A binder at this site on the sulfurtransferase TusA from Burkholderiales faces a chemically mixed surface. Strand backbone offers hydrogen bonds, an arginine and an aspartate place opposite charges side by side, and a nearby helix presents methionine and glutamine, with the target's N-terminus also within reach. The problem is to cover the nonpolar parts of this surface while giving its polar groups partners to replace the water they lose.

Target sequence: MTEVHFDQVVEAQNLLCPLPILKAKKALSTMESGQVLKVLTTDPKAMGDFQAFCAQSKNQLLAQRDSGATTEHYIQRR

Starting nanobody (VHH) sequence: EVQLLESGGGEVQPGGSLRLSCAASGFTFSDYSMSWYRQAPGKQREWVSIITRRGSTYYAESVKGRFTISRDNAKNTLYLQMSSLRAEDTAVYYCARPPAPDLILGPGGESYWGQGTLVTVKP

Here is the predicted structure of the unmutated complex.
């Protein structure tokens, strides 16, 4: 299993769109440029939502991992 | 050794179509999610599309409805069918494989990349 570095984690399991994005935005606003946020989600829409969010916000989507019922999103703050 | 080789690029008029291929070798192709990226001159490489090992597909907003990602696991080949092409689609297109099977999208520096194929949409 490849480890992906992260500095902070947001737990957004059992939350539906747009709540995981909103929680991630709040956490990123408190982080320094270059730090990595790991977001945990269960909403199937979160996969595409984080792709779109990072493209629009210029935060870098470093990785997404399938962990069964949970998807992990690794976002590097711009 | 993991190898990815893109082909199918070329010149096309606006509104035209192209089909890109990515031949994969050196790994069990069906175990991995695969993706397409592109890089226009002077710009950062940007994500275009993903197809997961289970077959789910995702697209960047700028290409939704115009591009279709697919895979043929028997031929170890990834495809990108591009239609309704526009000048802004001009770029070198790369296929990529993440470093591990459970990653849908992996860090760029740890992922495997092809050499790229150039798509030019005439103005």
């Amino acid at each position: 299993m490849t480890e992906v570095h992260f500095d902070q984690v947001v737990e957004a399991q059992n939350l539906l769109c747009p709540l995981p994005i909103l929680k991630a935005k709040k956490a990123l606003s408190t982080m320094e440029s270059g730090q990595v946020l790991k977001v945990l989600t269960t909403d199937p829409k979160a996969m595409g939502d984080f792709q779109a969010f990072c493209a629009q916000s210029k935060n870098q989507l470093l990785a997404q991992r399938d962990s069964g019922a949970t998807t992990e999103h690794y976002i590097q703050r711009r | 050794e993991v190898q990815l080789l893109e082909s199918g690029g070329g010149e096309v008029q606006p509104g035209g179509s192209l089909r890109l291929s990515c031949a994969a070798s050196g790994f069990t192709f069906s175990d991995y999610s695969m993706s397409w990226y592109r890089q226009a001159p002077g710009k950062q490489r940007e994500w275009v599309s993903i197809i997961t090992r289970r077959g789910s597909t995702y697209y960047a907003e700028s290409v939704k409805g115009r591009f279709t990602i697919s895979r043929d696991n028997a031929k170890n080949t990834l495809y990108l069918q591009m239609s309704s092409l526009r000048a802004e689609d001009t770029a070198v297109y790369y296929c990529a494989r993440p470093p591990a099977p459970d990653l849908i999208l992996g860090p760029g520096g740890e992922s495997y990349w092809g050499q790229g194929t150039l798509v030019t949409v005439k103005p």

All structures and effects described here come from computation, and none from experiment. Residues are numbered sequentially along each chain, without an antibody numbering scheme. Each round makes one substitution in the binder and compares it with the reference, the best design up to that point.

The starting design is the first reference. In its CDR3, Asp102 forms a salt bridge with target Arg65, Leu103 rests on target Thr2 and Arg65, and Ile104 and Leu105 hydrogen-bond through their backbones to that of target Gln64. From CDR2, Arg54 pairs with target Asp66 and Tyr58 lies against target Met47, while framework Trp47 meets target Gln51.

In round 1, p.Asp102Gly in CDR3 comes out far behind in the prediction. The aspartate lies along target Arg65, pairs with its charge and makes a backbone hydrogen bond to target Asp66. The glycine variant has no reliable binding pose. Loss of the carboxylate is a likely cause, although added loop flexibility could contribute.

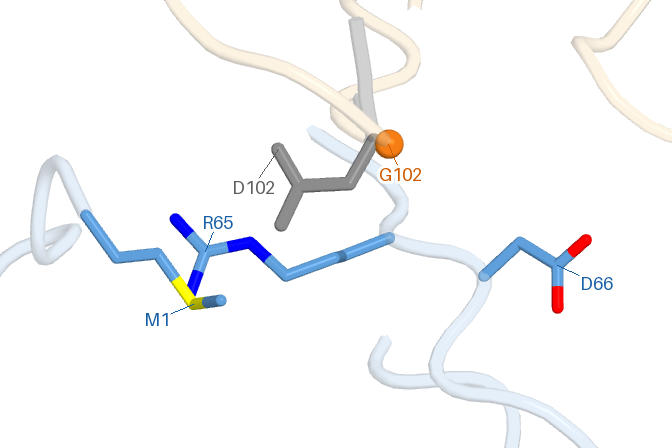
The p.Asp102Gly site, with the old side chain in gray, the new residue in orange and target Met1, Arg65 and Asp66 in blue. Each close-up shows one of several predicted models, with close polar atoms joined by dashes; only those that persist from model to model count as bonds in the text.

Round 2 introduces p.Ile104His, also in CDR3, and is predicted to be harmful. Isoleucine spans the target's helix and strand, touching Met47 on one and Gln64, Arg65 and Asp66 on the other. With histidine the complex cannot be modelled with confidence, which suggests that a flat, polar ring is a poor replacement for a branched hydrocarbon beside methionine.

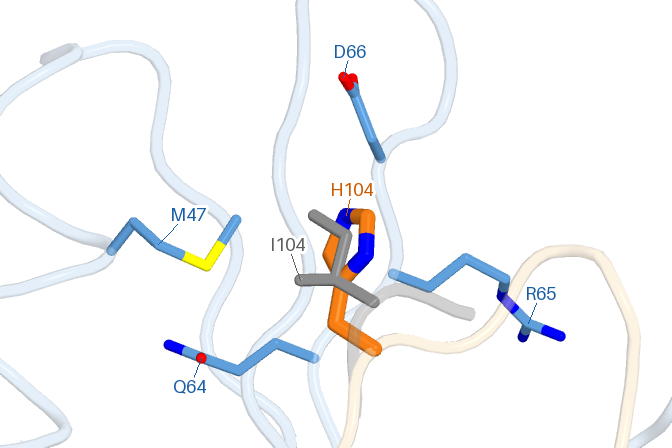
Binder substitution p.Ile104His with target Met47, Gln64, Arg65 and Asp66.

The CDR3 substitution p.Ala100Glu ranks lower in round 3. Alanine only grazes target Thr2, and no dependable pose emerges for glutamate. A longer, charged side chain may be hard to accommodate near the target's N-terminus, but so faint an original contact leaves the cause uncertain.

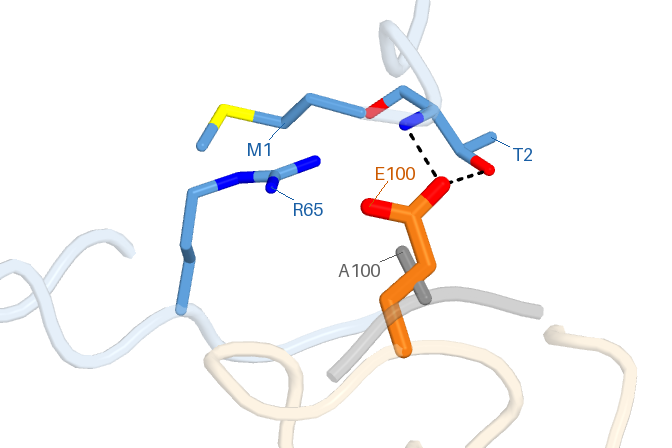
The p.Ala100Glu site beside target Met1, Thr2 and Arg65.

In round 4, p.Leu103Tyr is predicted to be harmless, ranking about level with the reference. Where the CDR3 leucine touches target Thr2 and Arg65, tyrosine lies against target Val4, Ala63 and Arg65 and hydrogen-bonds to the Thr2 backbone. Binder Tyr58 also gains contact with target Gln51. The ring appears to replace the leucine adequately, but the added contacts bring no clear advantage, and Leu103 is retained.

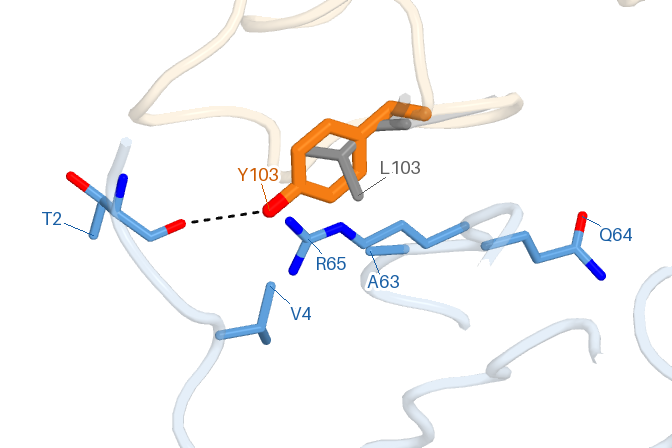
Binder substitution p.Leu103Tyr among target Thr2, Val4, Ala63, Gln64 and Arg65.

The round 5 variant, p.Asp102Tyr, is expected to be a much weaker binder. Tyrosine cannot reproduce the salt bridge to target Arg65, and the binder's placement becomes uncertain. Aromatic rings can stack on arginine, but that possibility does not seem to compensate for the missing charge here.

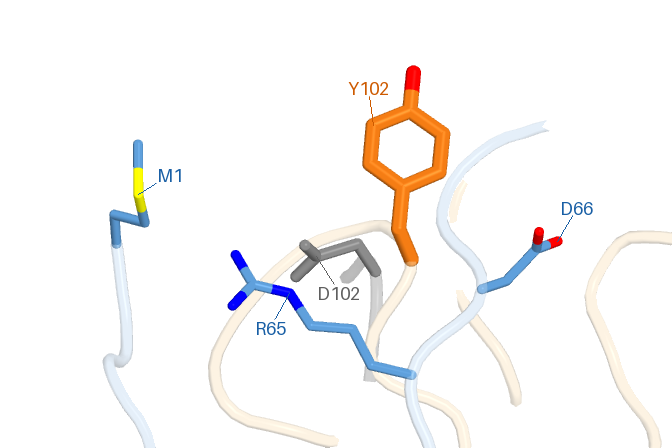
The p.Asp102Tyr site with target Met1, Arg65 and Asp66.

Round 6 tests p.Leu103Ser, which ranks far lower. The leucine's contacts with target Thr2 and Arg65 give way to a poorly defined complex. Serine is small and polar, and probably offers too little nonpolar surface to cover these residues.

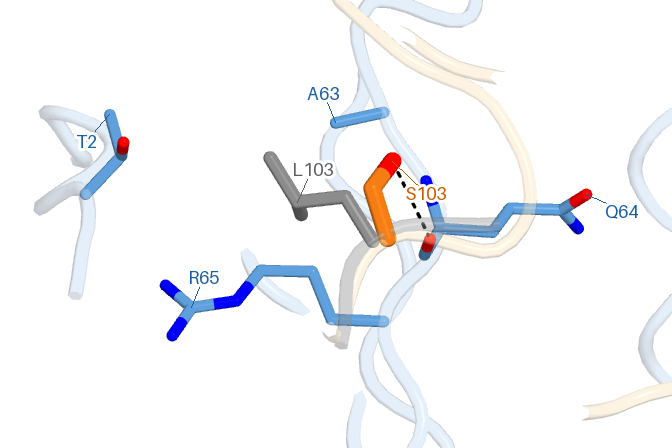
Binder substitution p.Leu103Ser near target Thr2, Ala63, Gln64 and Arg65.

With p.Leu103His, round 7 comes out far behind in the prediction. No trustworthy pose shows histidine taking the leucine's place on target Thr2 and Arg65. Since tyrosine is tolerated, a ring as such is unlikely to be the obstacle, and the greater polarity of imidazole is a more plausible one.

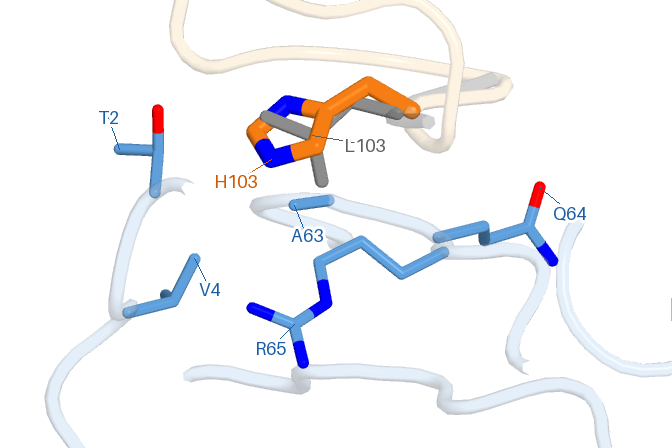
The p.Leu103His site with target Thr2, Val4, Ala63, Gln64 and Arg65.

In round 8, p.Leu103Asn is predicted to be very harmful. Asparagine is close to leucine in size, yet it gives no well-defined arrangement against target Thr2 and Arg65. The comparison points to a need for hydrophobic character, because an amide is costly to remove from water unless it finds hydrogen-bond partners.

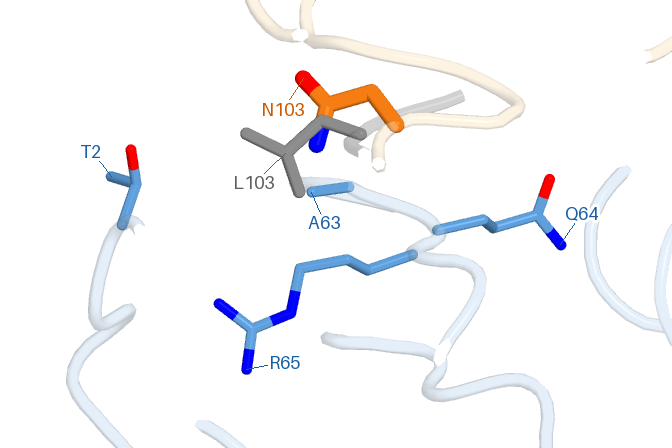
Binder substitution p.Leu103Asn beside target Thr2, Ala63, Gln64 and Arg65.

Round 9 makes p.Ser111Gly, late in CDR3, and comes out ahead in the prediction. Neither residue has a persistent contact with the target, but the interface adjusts elsewhere. Binder Trp47, Ala100 and Leu103 gain contacts with target Gly48, Thr2 and Val4, respectively. Binder Ile104 leaves target Asp66, and binder Leu105 loses both its contact with target Leu61 and its backbone hydrogen bond to target Gln64. Glycine may act indirectly, allowing backbone angles that let the loop settle toward the target's N-terminus. This variant becomes the reference, and Gly111 is carried forward.

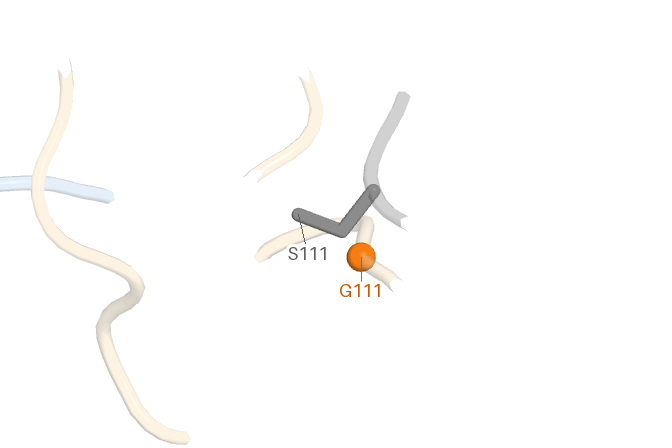
The p.Ser111Gly site, with no target residue close enough to be drawn.

Against this reference, p.Leu103Gly ranks far lower in round 10. Leucine now sits on target Val4 and Arg65, and without its side chain the binder has no convincing pose. Glycine presumably leaves that surface uncovered and may also loosen the loop where it meets the target.

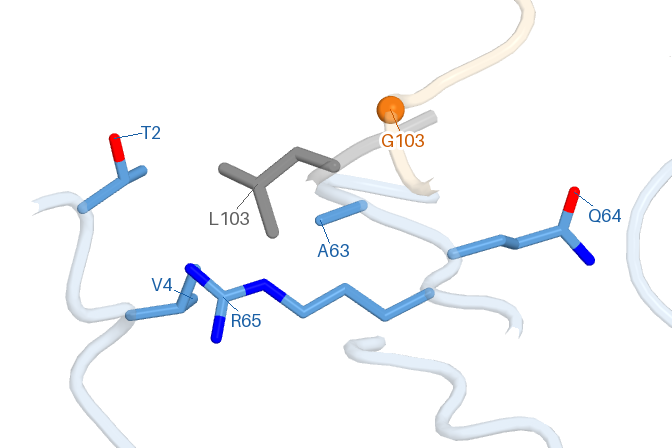
Binder substitution p.Leu103Gly with target Thr2, Val4, Ala63, Gln64 and Arg65.

Round 11 applies p.Leu103His to the Gly111 background, and the result is expected to be a much weaker binder. The leucine's fit against target Val4 and Arg65 is replaced by an uncertain complex. As in round 7, histidine seems too polar for the position, despite the rearranged contacts around it.

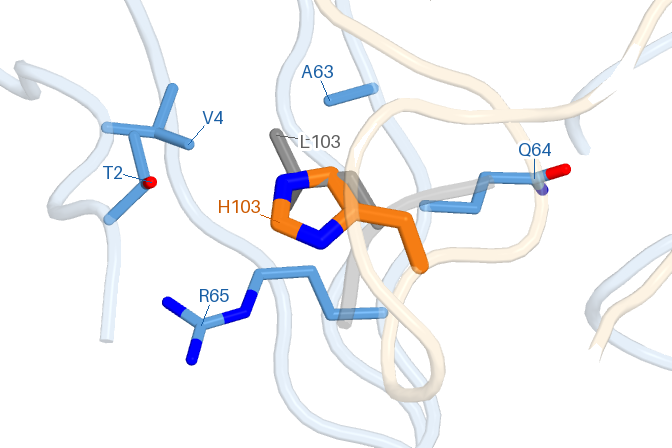
The p.Leu103His site among target Thr2, Val4, Ala63, Gln64 and Arg65.

In round 12, the CDR3 substitution p.Gly106Ala comes out behind in the prediction. Glycine makes a backbone hydrogen bond with target Leu62, whereas alanine touches target Leu61, Leu62 and Ala63 but lacks that bond. The methyl group probably hinders the close approach of the two backbones, at a cost that its new contacts do not repay.

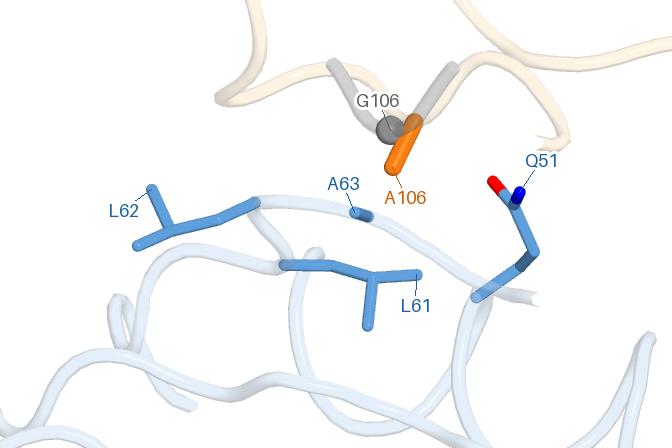
Binder substitution p.Gly106Ala near target Gln51, Leu61, Leu62 and Ala63.

Round 13 brings p.Leu103Trp, which is predicted to be very harmful. Beyond the leucine's partners, target Val4 and Arg65, the indole reaches target Thr2, Ala63, Gln64 and Tyr74, and the binder moves. Binder Asp102 and Ile104 regain their links to target Asp66, and binder Leu105 returns to target Leu61. However, binder Trp47 leaves target Gly48, and target Thr2 loses its contact with binder Ala100 and its backbone hydrogen bond with binder Asp102. Tryptophan appears too bulky to fit without displacing its neighbours, however much surface it touches.

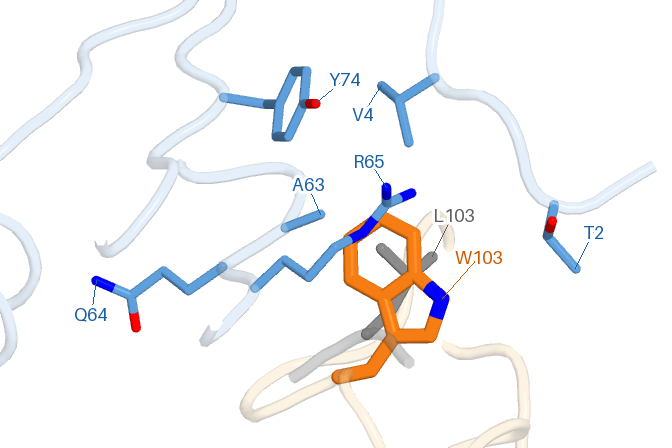
The p.Leu103Trp site with target Thr2, Val4, Ala63, Gln64, Arg65 and Tyr74.

The p.Asp102Leu variant of round 14 ranks far lower. In the current reference, aspartate lies against target Met1 and Thr2, hydrogen-bonds to the backbone and side chain of Thr2, and keeps its salt bridge to target Arg65. Leucine has a similar branched shape but can supply none of these polar side-chain interactions, which probably explains why no reliable pose is found.

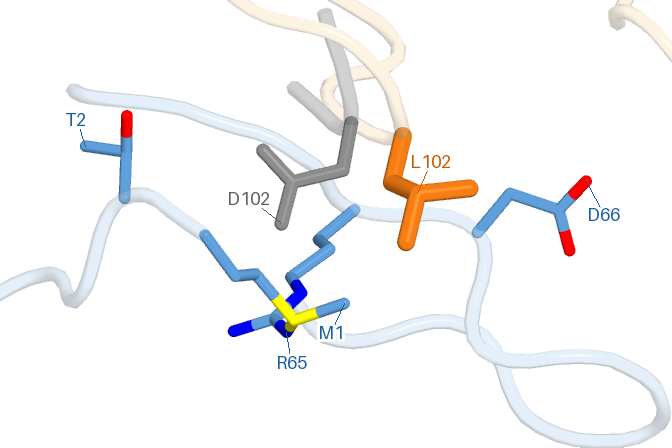
Binder substitution p.Asp102Leu beside target Met1, Thr2, Arg65 and Asp66.

In round 15, p.Asp102Asn comes out far behind in the prediction. Asparagine touches and hydrogen-bonds to target Arg65 and pairs through its backbone with target Asp66, but the salt bridge and the contacts with target Met1 and Thr2 are gone. Because the amide preserves size and polarity, this is the clearest indication that the negative charge matters, in agreement with the glycine, tyrosine and leucine variants.

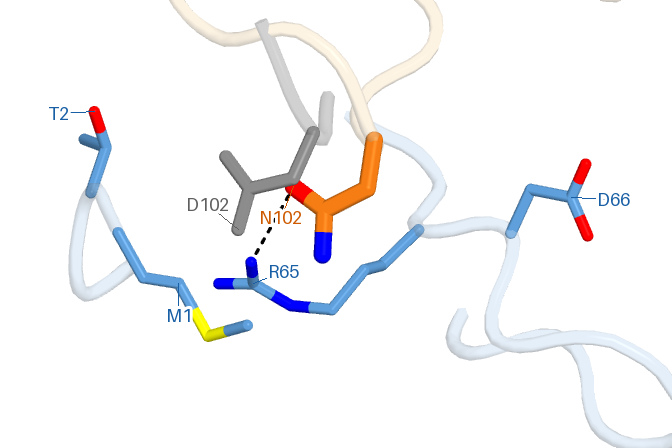
The p.Asp102Asn site with target Met1, Thr2, Arg65 and Asp66.

Round 16 places p.Gly109Ser in CDR3, and a much weaker binder is expected. Glycine only brushes target Leu61 and Leu62, and serine makes no lasting contact, yet the binder changes position. Binder Asp102 loses its hydrogen bonds to target Thr2, and binder Leu103 leaves target Val4. In exchange, Asp102 lies against target Arg65 and bonds to the backbone of target Asp66, which binder Ile104 also touches. The loop may depend on a conformation that glycine adopts more easily than serine.

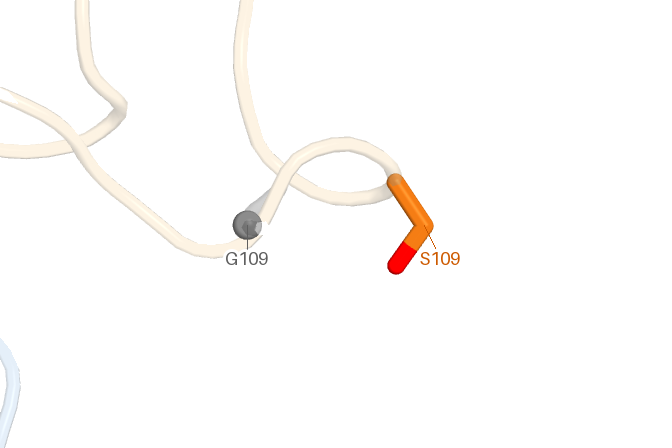
The p.Gly109Ser site, with the old binder laid onto the new pose and no target residue close enough to be drawn.

In round 17, p.Pro98Ala near the start of CDR3 is predicted to be helpful. Neither proline nor alanine steadily touches the target, so the contacts do not explain the gain. One possibility is that removing the proline ring eases a backbone restraint at the base of the loop. The variant, carrying both Ala98 and Gly111, becomes the reference.

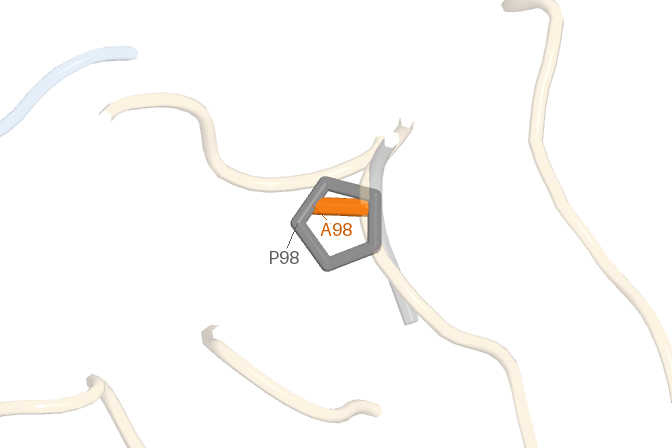
The p.Pro98Ala site, with no target residue near enough to be shown.

Round 18 tests p.Ile50Tyr in CDR2, which ranks far lower. Isoleucine makes only glancing contact with target Gln51 and Gln64. Tyrosine reaches target Met47, but binder Trp47 loses contact with target Gly48, and the salt bridge between binder Arg54 and target Asp66 disappears. The larger ring probably crowds this part of the interface.

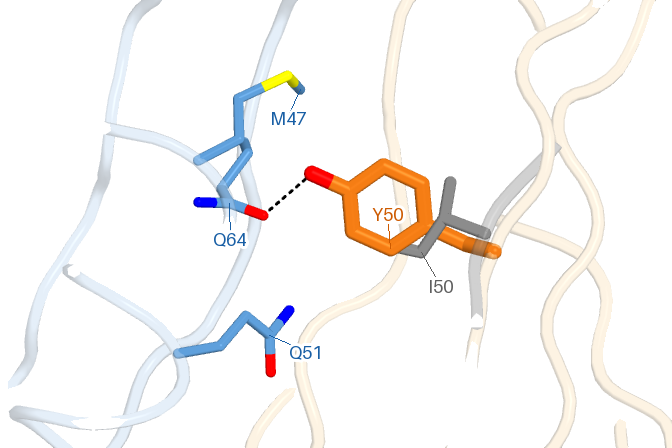
Binder substitution p.Ile50Tyr with target Met47, Gln51 and Gln64.

In round 19, p.Ile50Gln is predicted to be harmful, though less so than tyrosine. Glutamine replaces the light contact with target Gln51 and Gln64 by a hydrogen bond to Gln64. That bond may not offset the cost of desolvating and ordering a flexible polar side chain, and the compact, nonpolar Ile50 is retained.

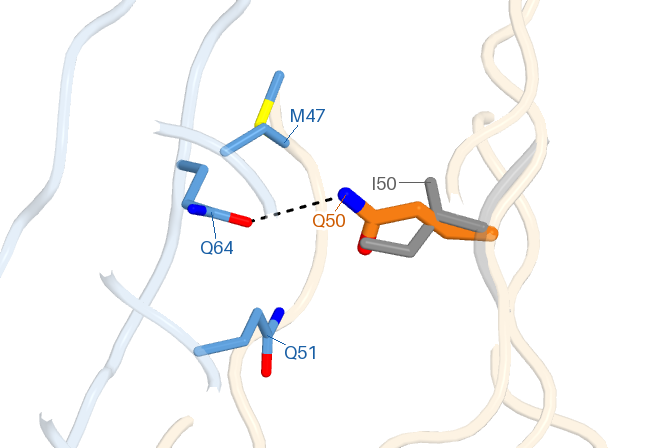
The p.Ile50Gln site beside target Met47, Gln51 and Gln64.

The best design overall is the round 17 variant, which combines p.Pro98Ala and p.Ser111Gly. It ranks far higher than the starting design, and its interface is predicted with confidence.

Final sequence: EVQLLESGGGEVQPGGSLRLSCAASGFTFSDYSMSWYRQAPGKQREWVSIITRRGSTYYAESVKGRFTISRDNAKNTLYLQMSSLRAEDTAVYYCARAPAPDLILGPGGEGYWGQGTLVTVKP

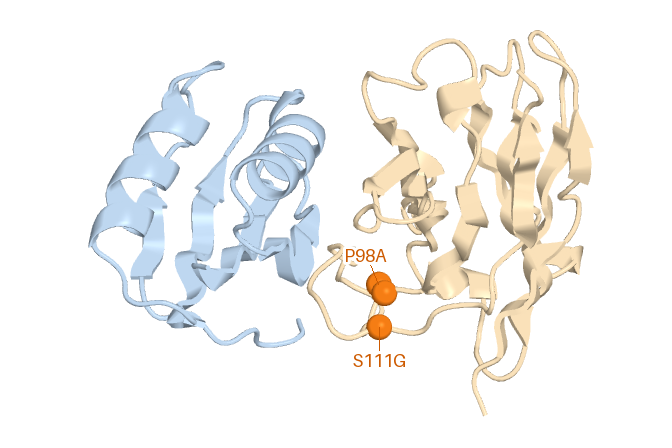
The whole final complex, with the target in pale blue, the binder in pale orange and the side chains that differ from the start as orange spheres.

Against this target, the predictions favor a CDR3 that follows the strand and reaches the N-terminus. Binder position 102 calls for aspartate, which pairs with target Arg65 and hydrogen-bonds to target Thr2. Position 103 suits a largely hydrophobic side chain over target Thr2, Val4 and Arg65, with leucine retained and tyrosine comparable in the starting background. At position 104, isoleucine is preferred to histidine against target Met47 and Gln64. The backbones of binder Ile104, Gly106 and Gly108 hydrogen-bond to those of target Gln64, Leu62 and Leu61, respectively, while binder Pro107 rests on target Leu61. Outside CDR3, binder Arg54 pairs with target Asp66, binder Tyr58 covers target Met47, and binder Trp47 lies on target Gly48 and Gln51.

The predictions also favor alanine at binder position 98 and glycine at 111, which probably act through loop shape. They disfavor neutral residues at 102; glycine, serine, asparagine, histidine or the bulky tryptophan at 103; glutamate at 100; the side chains tried in place of Gly106 and Gly109; and tyrosine or glutamine in place of Ile50. In these models, extra contacts alone are no sign of a better design, and the gains come from changing the ends of CDR3 while leaving its contacting residues unchanged.